A phenylalanine in a loop is the landmark of this site, and much of the binder is arranged around it. The target is the thiosulfate sulfurtransferase PspE from Eubacteriales, a rhodanese-family enzyme that transfers sulfur. The binder is a minibinder of 74 residues.

Target sequence: MEFETISPREIDAYLFREGYVVIDLREPREFRKLHLKGAVCIPYEQLEEGVRFLRNQILILYCERGGTSLMAARELSEKGYRVKTMIGGIQAYQGRNSESYIGGGT
Starting binder: LQIQMVLLGGKLRLQYIIENENIDEKKLEKELKKLEKKLNKKWKKMKKEGKEDEEEMKKIFKEEVKKIEKKVEQ

Predicted starting complex, target first:
């Protein structure tokens, strides 16, 4: 029923933390260009089905600018998921834990 | 090493994070692709029979992931 907002500075604590799954809600094309290390790409349109196997995890959502992930956090919280959302989306992220599959090869 | 199972477009996909450990990533990808195929075959059968059992799938996933972790640790 409730969810938490977190700042871009806080998301680094969750990227590699057991019991937490960081979810990028953008399309795969945008994910490949740049995403947070450790994030799982589940486009918003597929989110409800995509998280069916993650019910026992705390879900940390982000998108491009924070609007979609805020809406998604509210929706999933109403369905009993434990959820946090990163305000400002990946555009506001200034840390060192981002990566690209386009520039990195494999 | 953390491995997650998600459902995308009706299919199970396996995603992973290597955390600084000495992991043979190419071997990991091969093993996860094999496991992904097995899980999807079983999930498809469950859906066809109308008996989707998420807990059974999680159990199989967890058991197989432990085996894979041992195979790919250098």
């Amino acid at each position: 029923m409730e969810f938490e907002t977190i700042s871009p500075r806080e998301i680094d604590a969750y990227l590699f933390r057991e019991g937490y799954v960081v979810i990028d809600l953008r399309e795969p094309r945008e994910f490949r260009k740049l995403h947070l290390k450790g994030a799982v790409c589940i486009p918003y349109e597929q989110l409800e089905e995509g998280v069916r196997f993650l019910r026992n995890q705390i879900l940390i959502l982000y998108c491009e600018r924070g609007g979609t992930s805020l809406m998604a956090a509210r929706e999933l919280s109403e369905k009993g998921y434990r959820v946090k959302t990163m305000i400002g989306g990946i555009q506001a992220y200034q840390g060192r834990n981002s990566e690209s599959y386009i520039g990195g090869g494999t | 090493l953390q491995i997650q199972m998600v459902l995308l477009g009706g299919k199970l996909r396996l995603q992973y994070i290597i955390e600084n450990e000495n992991i043979d990533e190419k071997k990991l990808e091969k093993e996860l692709k094999k496991l992904e195929k097995k899980l999807n075959k079983k999930w498809k059968k469950m859906k066809k029979e109308g008996k989707e059992d998420e807990e059974e799938m999680k159990k199989i996933f967890k058991e197989e992931v432990k085996k894979i972790e041992k195979k790919v640790e250098q």

How does the starting binder meet the target? The landmark is the target's Phe53. Around it gather the binder's Met5 and Leu7 on strand 1, Leu12 on strand 2, Trp43 on helix 1, and Glu54, Met57 and Lys58 on helix 2. Beside it, the target's Arg52 forms salt bridges with the binder's Glu52 and Glu54. Further along, the binder's first strand runs over the target's Val21, Val40 and Ile42, and Leu7 pairs backbone to backbone with the target's Gly50.

How far can this be trusted? Structures and outcomes alike are computed, not measured; nobody has tested here whether any of these designs binds. Each round below makes one or more mutations in the parent, meaning the best design so far.

What happens with tyrosine in place of Val6, asparagine in place of Trp43 and valine in place of Glu52? In the parent, Val6 sits on strand 1 against the target's Val40 and Ile42, Trp43 on helix 1 covers Arg52 and Phe53, and Glu52, in a loop, forms a salt bridge with Arg52.

Prediction: the variant ranks far worse, and the parent stays. The model finds no binding arrangement it trusts, so no new contacts can be read. A likely reason is that the triple change removes a broad aromatic surface and a charge partner for Arg52 together, though the round can't say which mutation matters most.

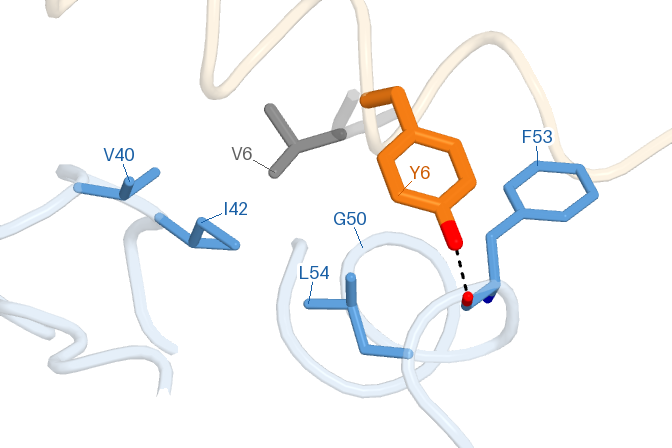
Tyrosine in place of Val6, with the old side chain gray, the new one orange and the target's residues, including Val40, Ile42 and Phe53, blue. Only one of the repeated predictions is pictured each time, with dashes for its possible hydrogen bonds; the description keeps to bonds found in a majority of the models.

What about leucine in place of Met5 and leucine in place of Glu19? Met5 lies on strand 1 against the target's Phe53. Glu19 is in a loop, only grazing the target's Phe16.

Prediction: this pair is more likely to bind, by the model, and becomes the parent. Leu5 keeps the contact with Phe53, while Leu19 now rests firmly against Phe16. The probable benefit is a nonpolar side chain facing an aromatic ring where a charged one was, but the two mutations are not tested apart.

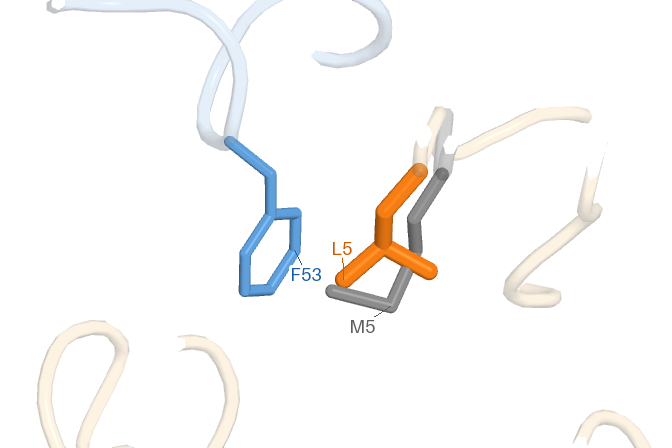
Leucine in place of Met5, beside the target's Phe53.

Next, what do lysine in place of Leu5 and aspartate in place of Glu54 do? Leu5 rests on Phe53. Glu54, on helix 2, touches Arg52 and Phe53 and forms a salt bridge with Arg52.

Prediction: a large predicted loss, so the parent is kept. No reliable pose comes out of the model. Lysine puts a positive charge where a greasy side chain meets an aromatic ring, which probably hurts; aspartate keeps the acid but is shorter, and its share of the loss is unknown.

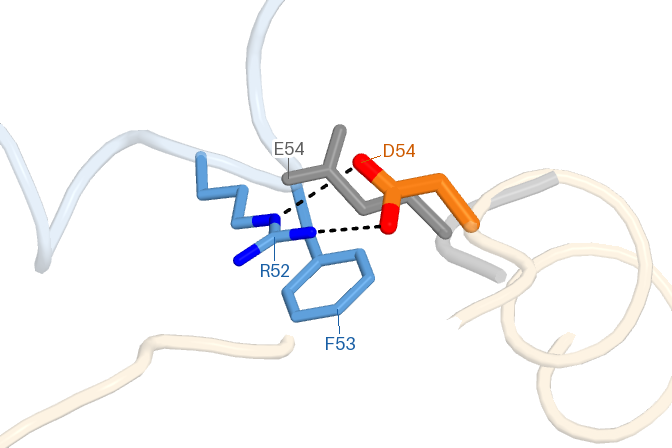
Aspartate in place of Glu54, near the target's Arg52 and Phe53.

Can tyrosine in place of Val6 be combined with alanine in place of Leu12? Val6 covers the target's Val40 and Ile42; Leu12, on strand 2, is another of the residues against Phe53.

Prediction: the double mutant is much less likely to bind, by the model, and the parent carries on. Its placement on the target is too uncertain to give contacts. Tyrosine is far larger than valine and alanine much smaller than leucine, so a poor fit on both counts is a reasonable guess.

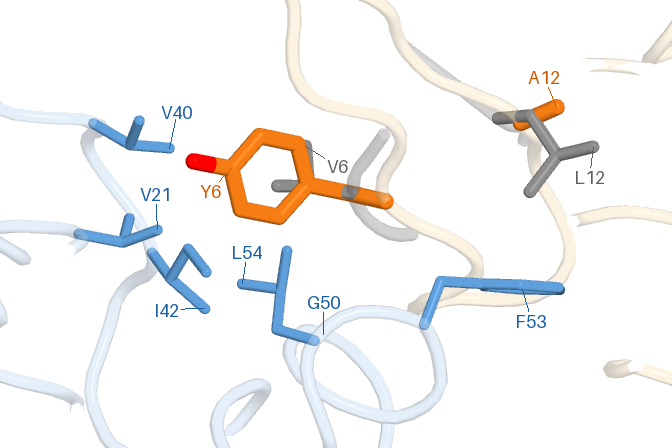
Tyrosine in place of Val6 and alanine in place of Leu12, with the target's Val40, Ile42 and Phe53 among the residues drawn.

What if tyrosine takes the place of Gly9 and aspartate the place of Glu54? Gly9 is in the loop after strand 1, where its backbone hydrogen-bonds to the target's Gln46. Glu54 again supplies its salt bridge to Arg52 and its contact with Phe53.

Prediction: these mutations are predicted to diminish binding severely, and the parent is unchanged. The model offers no dependable interface to inspect. Glycine has no side chain, so a bulky ring at this close backbone contact may simply not fit, but the shorter acid is changed at the same time.

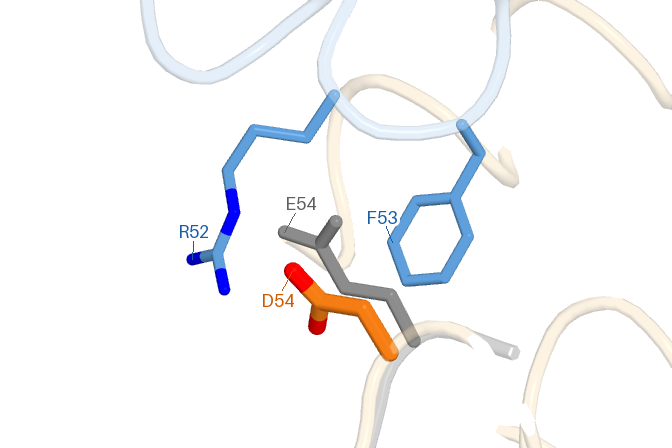
Aspartate in place of Glu54, near the target's Arg52 and Phe53.

How does the parent take threonine in place of Val6 and methionine in place of Gly9? Val6 makes nonpolar contact with Val40 and Ile42, and Gly9 holds Gln46 through its backbone.

Prediction: the variant ranks far below the parent, which remains in place. Again the pose is not one to rely on. Threonine is close to valine in size but brings a polar hydroxyl to a nonpolar patch, and methionine adds bulk at the glycine; either could be to blame.

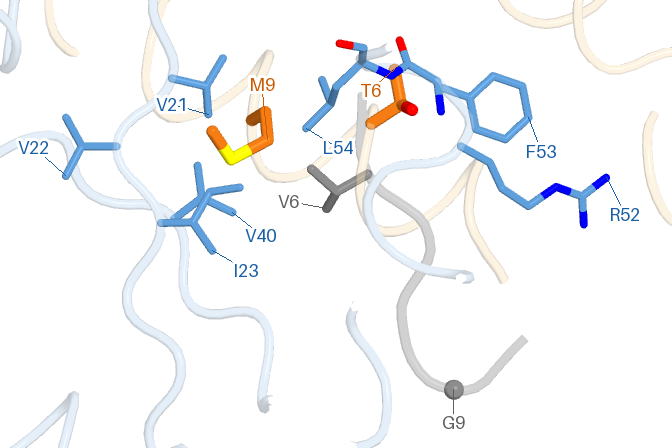
Threonine in place of Val6 and methionine in place of Gly9, with the target's Val40, Phe53 and Leu54 among the residues drawn.

What follows from lysine in place of Gln2, isoleucine in place of Gln4 and isoleucine in place of Met57? On strand 1, the side chain of Gln2 hydrogen-bonds to the backbone of the target's Phe16, while Gln4 touches Val21 and hydrogen-bonds to the target's Gln57. The binder's Met57, on helix 2, rests on Phe53.

Prediction: the triple mutant ranks better and is the new parent. Lys2 now reaches the backbone of Arg17 and Tyr20, Ile4 touches Val21 and Leu54, and Ile57 stays on Phe53. Ile4 gives up a hydrogen bond for wider nonpolar contact, a plausible source of the gain, though credit can't be divided among the three.

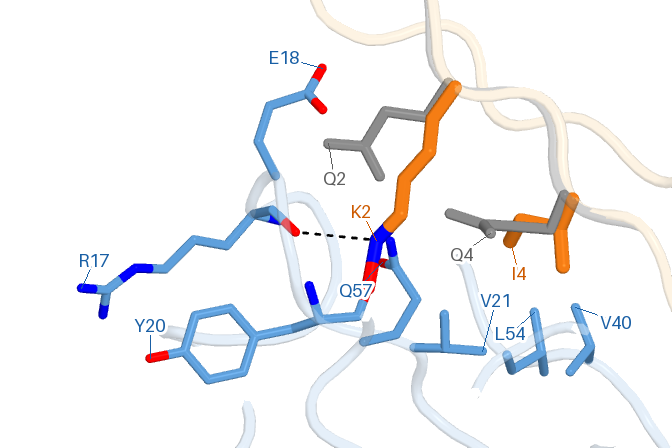
Lysine in place of Gln2 and isoleucine in place of Gln4, with the target's Arg17, Tyr20, Val21 and Leu54 among the residues drawn.

What do lysine in place of Leu5 and asparagine in place of Leu7 do to this parent? Leu5 sits on Phe53. Its neighbor Leu7 touches Glu49 and Arg52 and pairs through its backbone with Gly50.

Prediction: a steep predicted loss leaves the parent standing. The modelled complex is too unsure to yield contacts. Both mutations swap a nonpolar side chain for a polar or charged one in the middle of strand 1, which is the likeliest trouble.

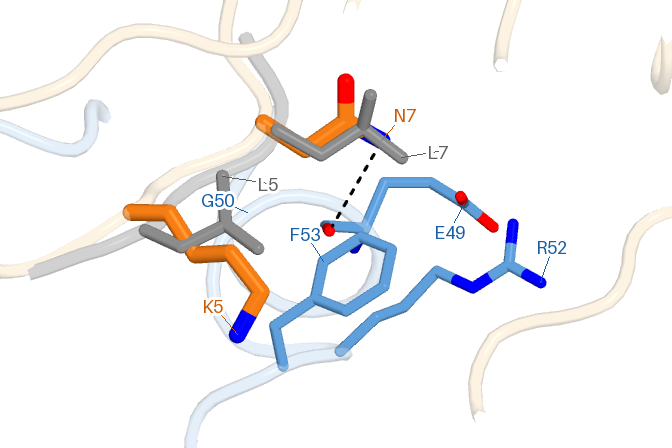
Asparagine in place of Leu7 and lysine in place of Leu5, near the target's Glu49, Gly50, Arg52 and Phe53.

And tryptophan in place of Leu7, with tyrosine in place of Gly9? Leu7 has the contacts just described, and Gly9 has its backbone hydrogen bond to Gln46.

Prediction: the pair is far less likely to bind, by the model, so the parent holds. No trustworthy arrangement emerges. Two large aromatic side chains enter where a leucine and a bare glycine were, and crowding is the natural suspicion.

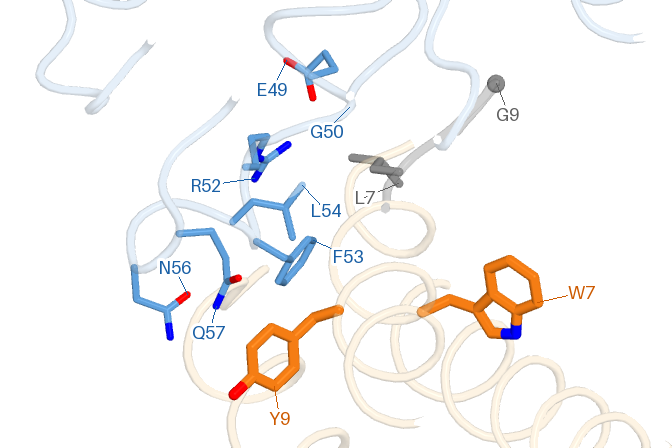
Tryptophan in place of Leu7 and tyrosine in place of Gly9, with the target's Glu49, Gly50, Arg52 and Phe53 among the residues drawn.

Does it matter if glutamine replaces Leu1 and aspartate replaces Glu52? Leu1, in the loop at the start of the chain, makes only marginal contact with the target's Glu18. The binder's Glu52 forms its salt bridge with the target's Arg52.

Prediction: the variant ranks about level with the parent, which is retained. Gln1 is as marginal as Leu1, and Asp52 keeps the salt bridge. Presumably the negative charge is what counts at position 52, and either acid provides it.

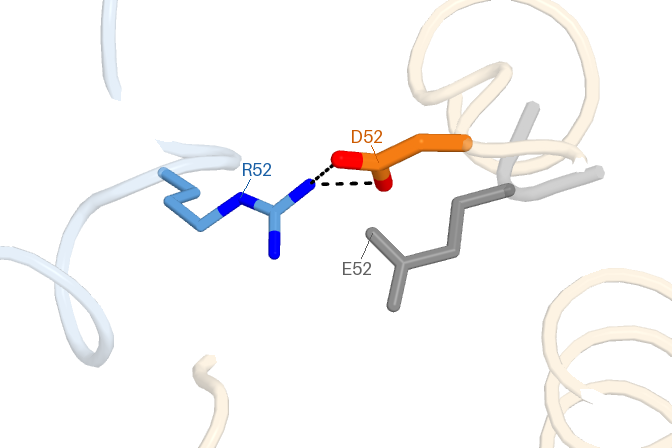
Aspartate in place of the binder's Glu52, facing the target's Arg52.

What is the effect of arginine in place of Leu5 and valine in place of Ile57? Both original side chains rest on Phe53, one from strand 1 and one from helix 2.

Prediction: binding is predicted to diminish greatly, and the parent persists. Here the new contacts can be seen: Arg5 and Val57 both still touch Phe53, but the binder's Lys58 no longer does. Contact alone evidently isn't enough. Charge in a nonpolar setting is the probable cost, as with lysine at the same position.

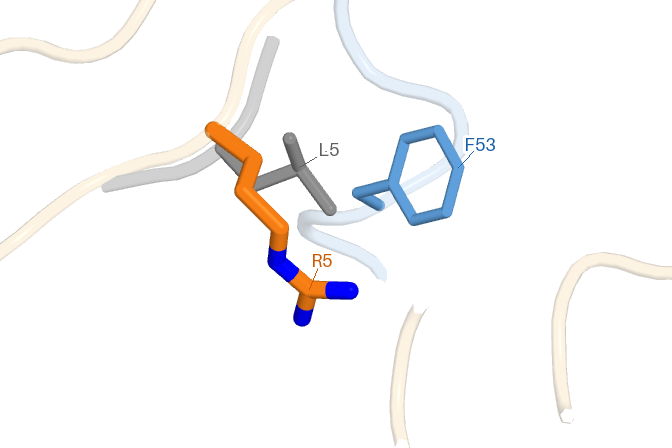
Arginine in place of Leu5, beside the target's Phe53.

What about asparagine in place of Val6 and glutamine in place of Leu7? In this parent Val6 touches Ile42, and Leu7 touches Glu49 and Arg52 while pairing with Gly50.

Prediction: the double mutant ranks much worse, and the parent is not replaced. The model commits to no clear interface. Two neighboring nonpolar side chains become polar amides, which likely suits this greasy stretch poorly.

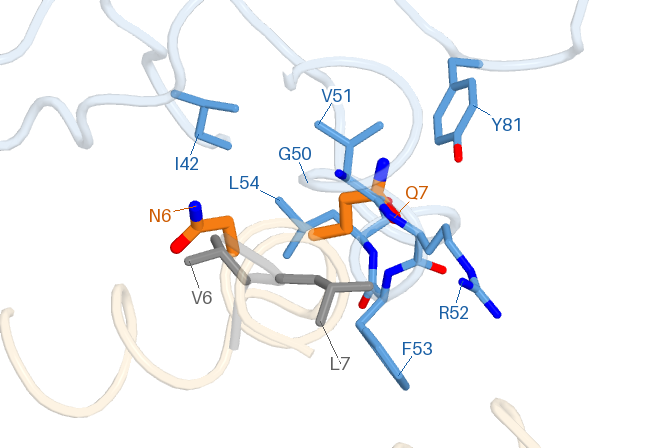
Glutamine in place of Leu7 and asparagine in place of Val6, with the target's Ile42, Gly50, Arg52 and Phe53 among the residues drawn.

Can leucine in place of Ile4 go with aspartate in place of Leu7? Ile4 touches Val21 and Leu54; Leu7 lies by Glu49 and Arg52, with its backbone bonded to Gly50.

Prediction: a clear predicted loss, and the parent stays. Leu4 keeps Val21 but drops Leu54. Asp7 keeps the backbone pairing, touches Phe53 and gains a salt bridge with Arg52, yet it also sits near the like-charged Glu49. Elsewhere, Gly9 loses its bond to Gln46 and the binder's Glu52 loses its salt bridge. Perhaps the repulsion and these losses outweigh the new bridge.

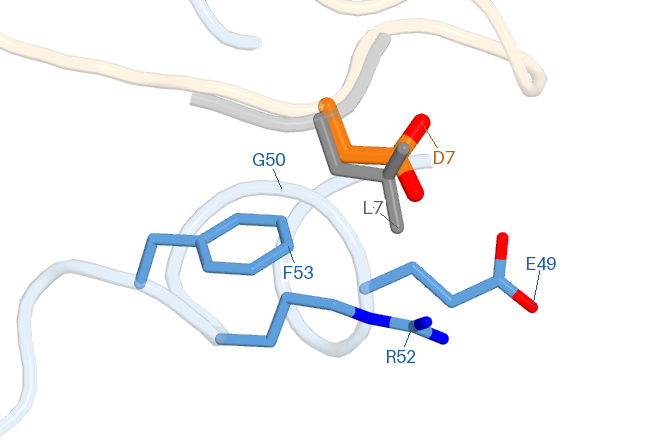
Aspartate in place of Leu7, near the target's Glu49, Gly50, Arg52 and Phe53.

How do two aromatics fare, tryptophan in place of Leu5 and tyrosine in place of Ile57? Both original residues are nonpolar neighbors of Phe53.

Prediction: the variant is much less likely to bind, by the model, and the parent is kept. No pose is firm enough to describe. An aromatic ring can in principle suit another ring, so excess size, at one position or both, is the more likely problem.

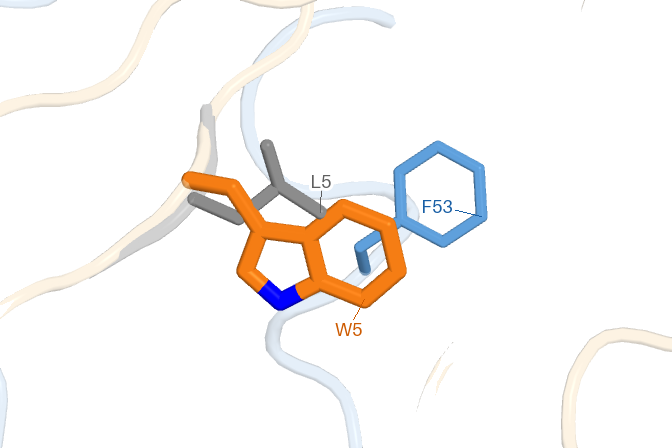
Tryptophan in place of Leu5, beside the target's Phe53.

What do valine in place of Ile4, arginine in place of Leu8 and glutamine in place of Glu52 bring? Ile4 touches Val21 and Leu54, Leu8 on strand 1 rests on Ile42, and the binder's Glu52 pairs with Arg52.

Prediction: the triple mutant ranks worse, so the parent remains. Val4 keeps both its contacts. Arg8 hydrogen-bonds to the backbone of the target's Cys41 but gives up Ile42, Gln52 has no lasting contact, and Gly9 loses its bond to Gln46. Losing the charge that answers Arg52 probably contributes, though three mutations are in play.

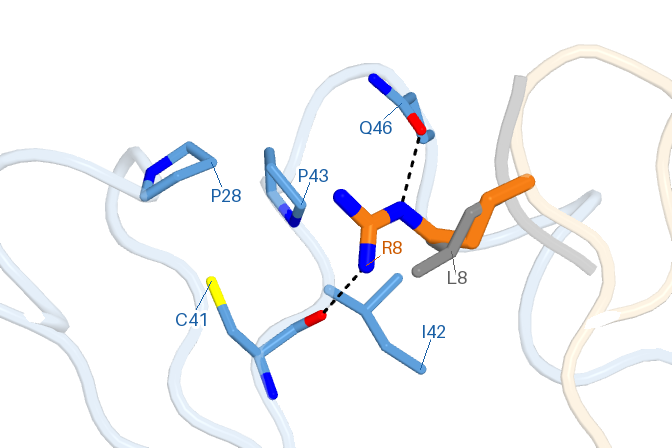
Arginine in place of Leu8, with the target's Cys41, Ile42 and Gln46 among the residues drawn.

What happens with methionine in place of Val6 and isoleucine in place of Leu7? Val6 touches Ile42. Leu7 touches Glu49 and Arg52 and pairs with Gly50 through its backbone.

Prediction: these mutations are predicted to boost binding, and the variant becomes the parent. Met6 covers both Val40 and Ile42; Ile7 keeps all its earlier contacts and adds Phe53. More nonpolar contact, with the strand pairing intact, is a fair explanation for the pair as a whole.

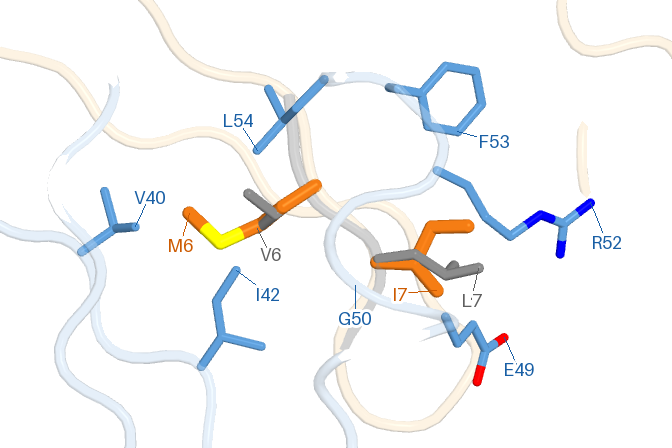
Isoleucine in place of Leu7 and methionine in place of Val6, with the target's Val40, Ile42, Gly50 and Phe53 among the residues drawn.

What if valine replaces Ile17 and glutamate replaces Lys48? Ile17, on strand 2, touches the target's Phe16 and Gly38. Lys48, on helix 1, has no lasting contact with the target.

Prediction: a predicted gain, and a new parent. Val17 touches the same two residues, and Glu48 is as free of the target as Lys48. Meanwhile Ile4 loses touch with Val40, and Glu54 no longer lies against Arg52, though its salt bridge remains. The contacts don't explain the improvement.

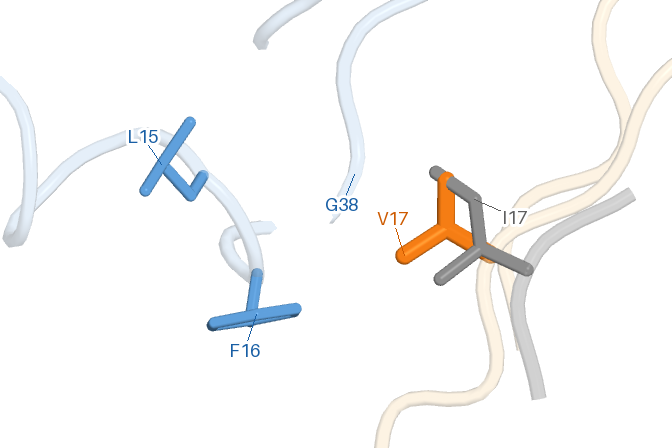
Valine in place of Ile17, near the target's Leu15, Phe16 and Gly38.

Finally, what of arginine in place of Lys2 and isoleucine in place of Glu54? The side chain of Lys2 hydrogen-bonds to the backbone of Arg17 and Tyr20. Glu54 bridges to Arg52 and touches Phe53.

Prediction: the variant ranks worse, and the parent stands. Arg2 keeps only the bond to Tyr20. Ile54 touches Arg52 and Phe53 but can't form a salt bridge, and Ile4 regains Val40. The lost charge pairing is a likely cause, with the lysine change as a possible second.

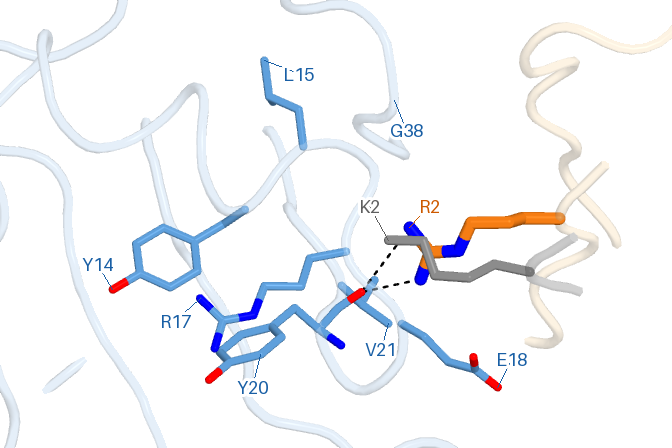
Arginine in place of Lys2, with the target's Arg17, Glu18 and Tyr20 among the residues drawn.

Which design is best overall? It is the parent left standing, with valine at position 17 and glutamate at 48, along with every mutation carried forward before them. It ranks far better than the starting binder, and its predicted interface is confident.

Best design: LKIILMILGGKLRLQYVILNENIDEKKLEKELKKLEKKLNKKWKKMKEEGKEDEEEIKKIFKEEVKKIEKKVEQ

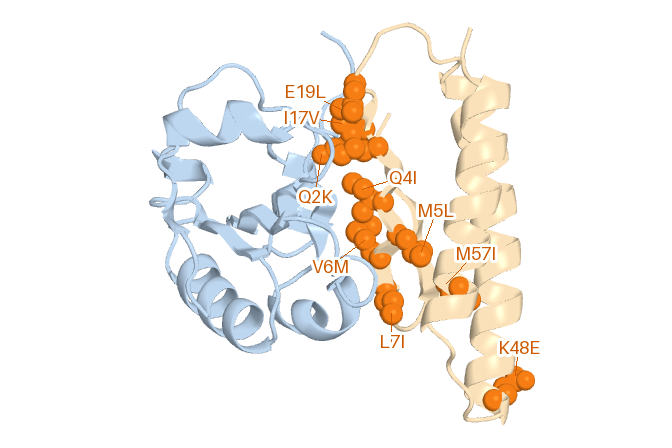
The whole final complex, target pale blue and binder pale orange, with the side chains that differ from the start as orange spheres.

So what does this target want from a binder? Around Phe53, the predictions favor medium-sized nonpolar side chains: leucine at position 5 and isoleucine at 57. Lysine, arginine and tryptophan at 5 all come with large predicted losses, each alongside another mutation. Leu12 and Trp43 also belong to this cluster, and the rounds that shrink either one fare badly, again in company.

Along strand 1, the predictions favor isoleucine at 4, methionine at 6 and isoleucine at 7, facing Val21, Val40, Ile42, Leu54 and Phe53. Tyrosine, threonine and asparagine at 6, and polar, acidic or very large side chains at 7, are best avoided. Leucine at 8 is the safer choice over arginine. Gly9 is best left alone: tyrosine and methionine there appear only in variants that rank far worse, though never by themselves.

For the target's Arg52, the binder needs negative charge. At position 52, glutamate and aspartate look interchangeable, while valine and glutamine both appear in losing variants. At 54, glutamate is favored over aspartate or isoleucine, with the same caution about paired mutations.

At the edge, lysine at 2 reaches the target's backbone, leucine at 19 covers Phe16, and valine at 17 keeps contact with Phe16 and Gly38. These arrive in winning combinations, so their separate worth remains open.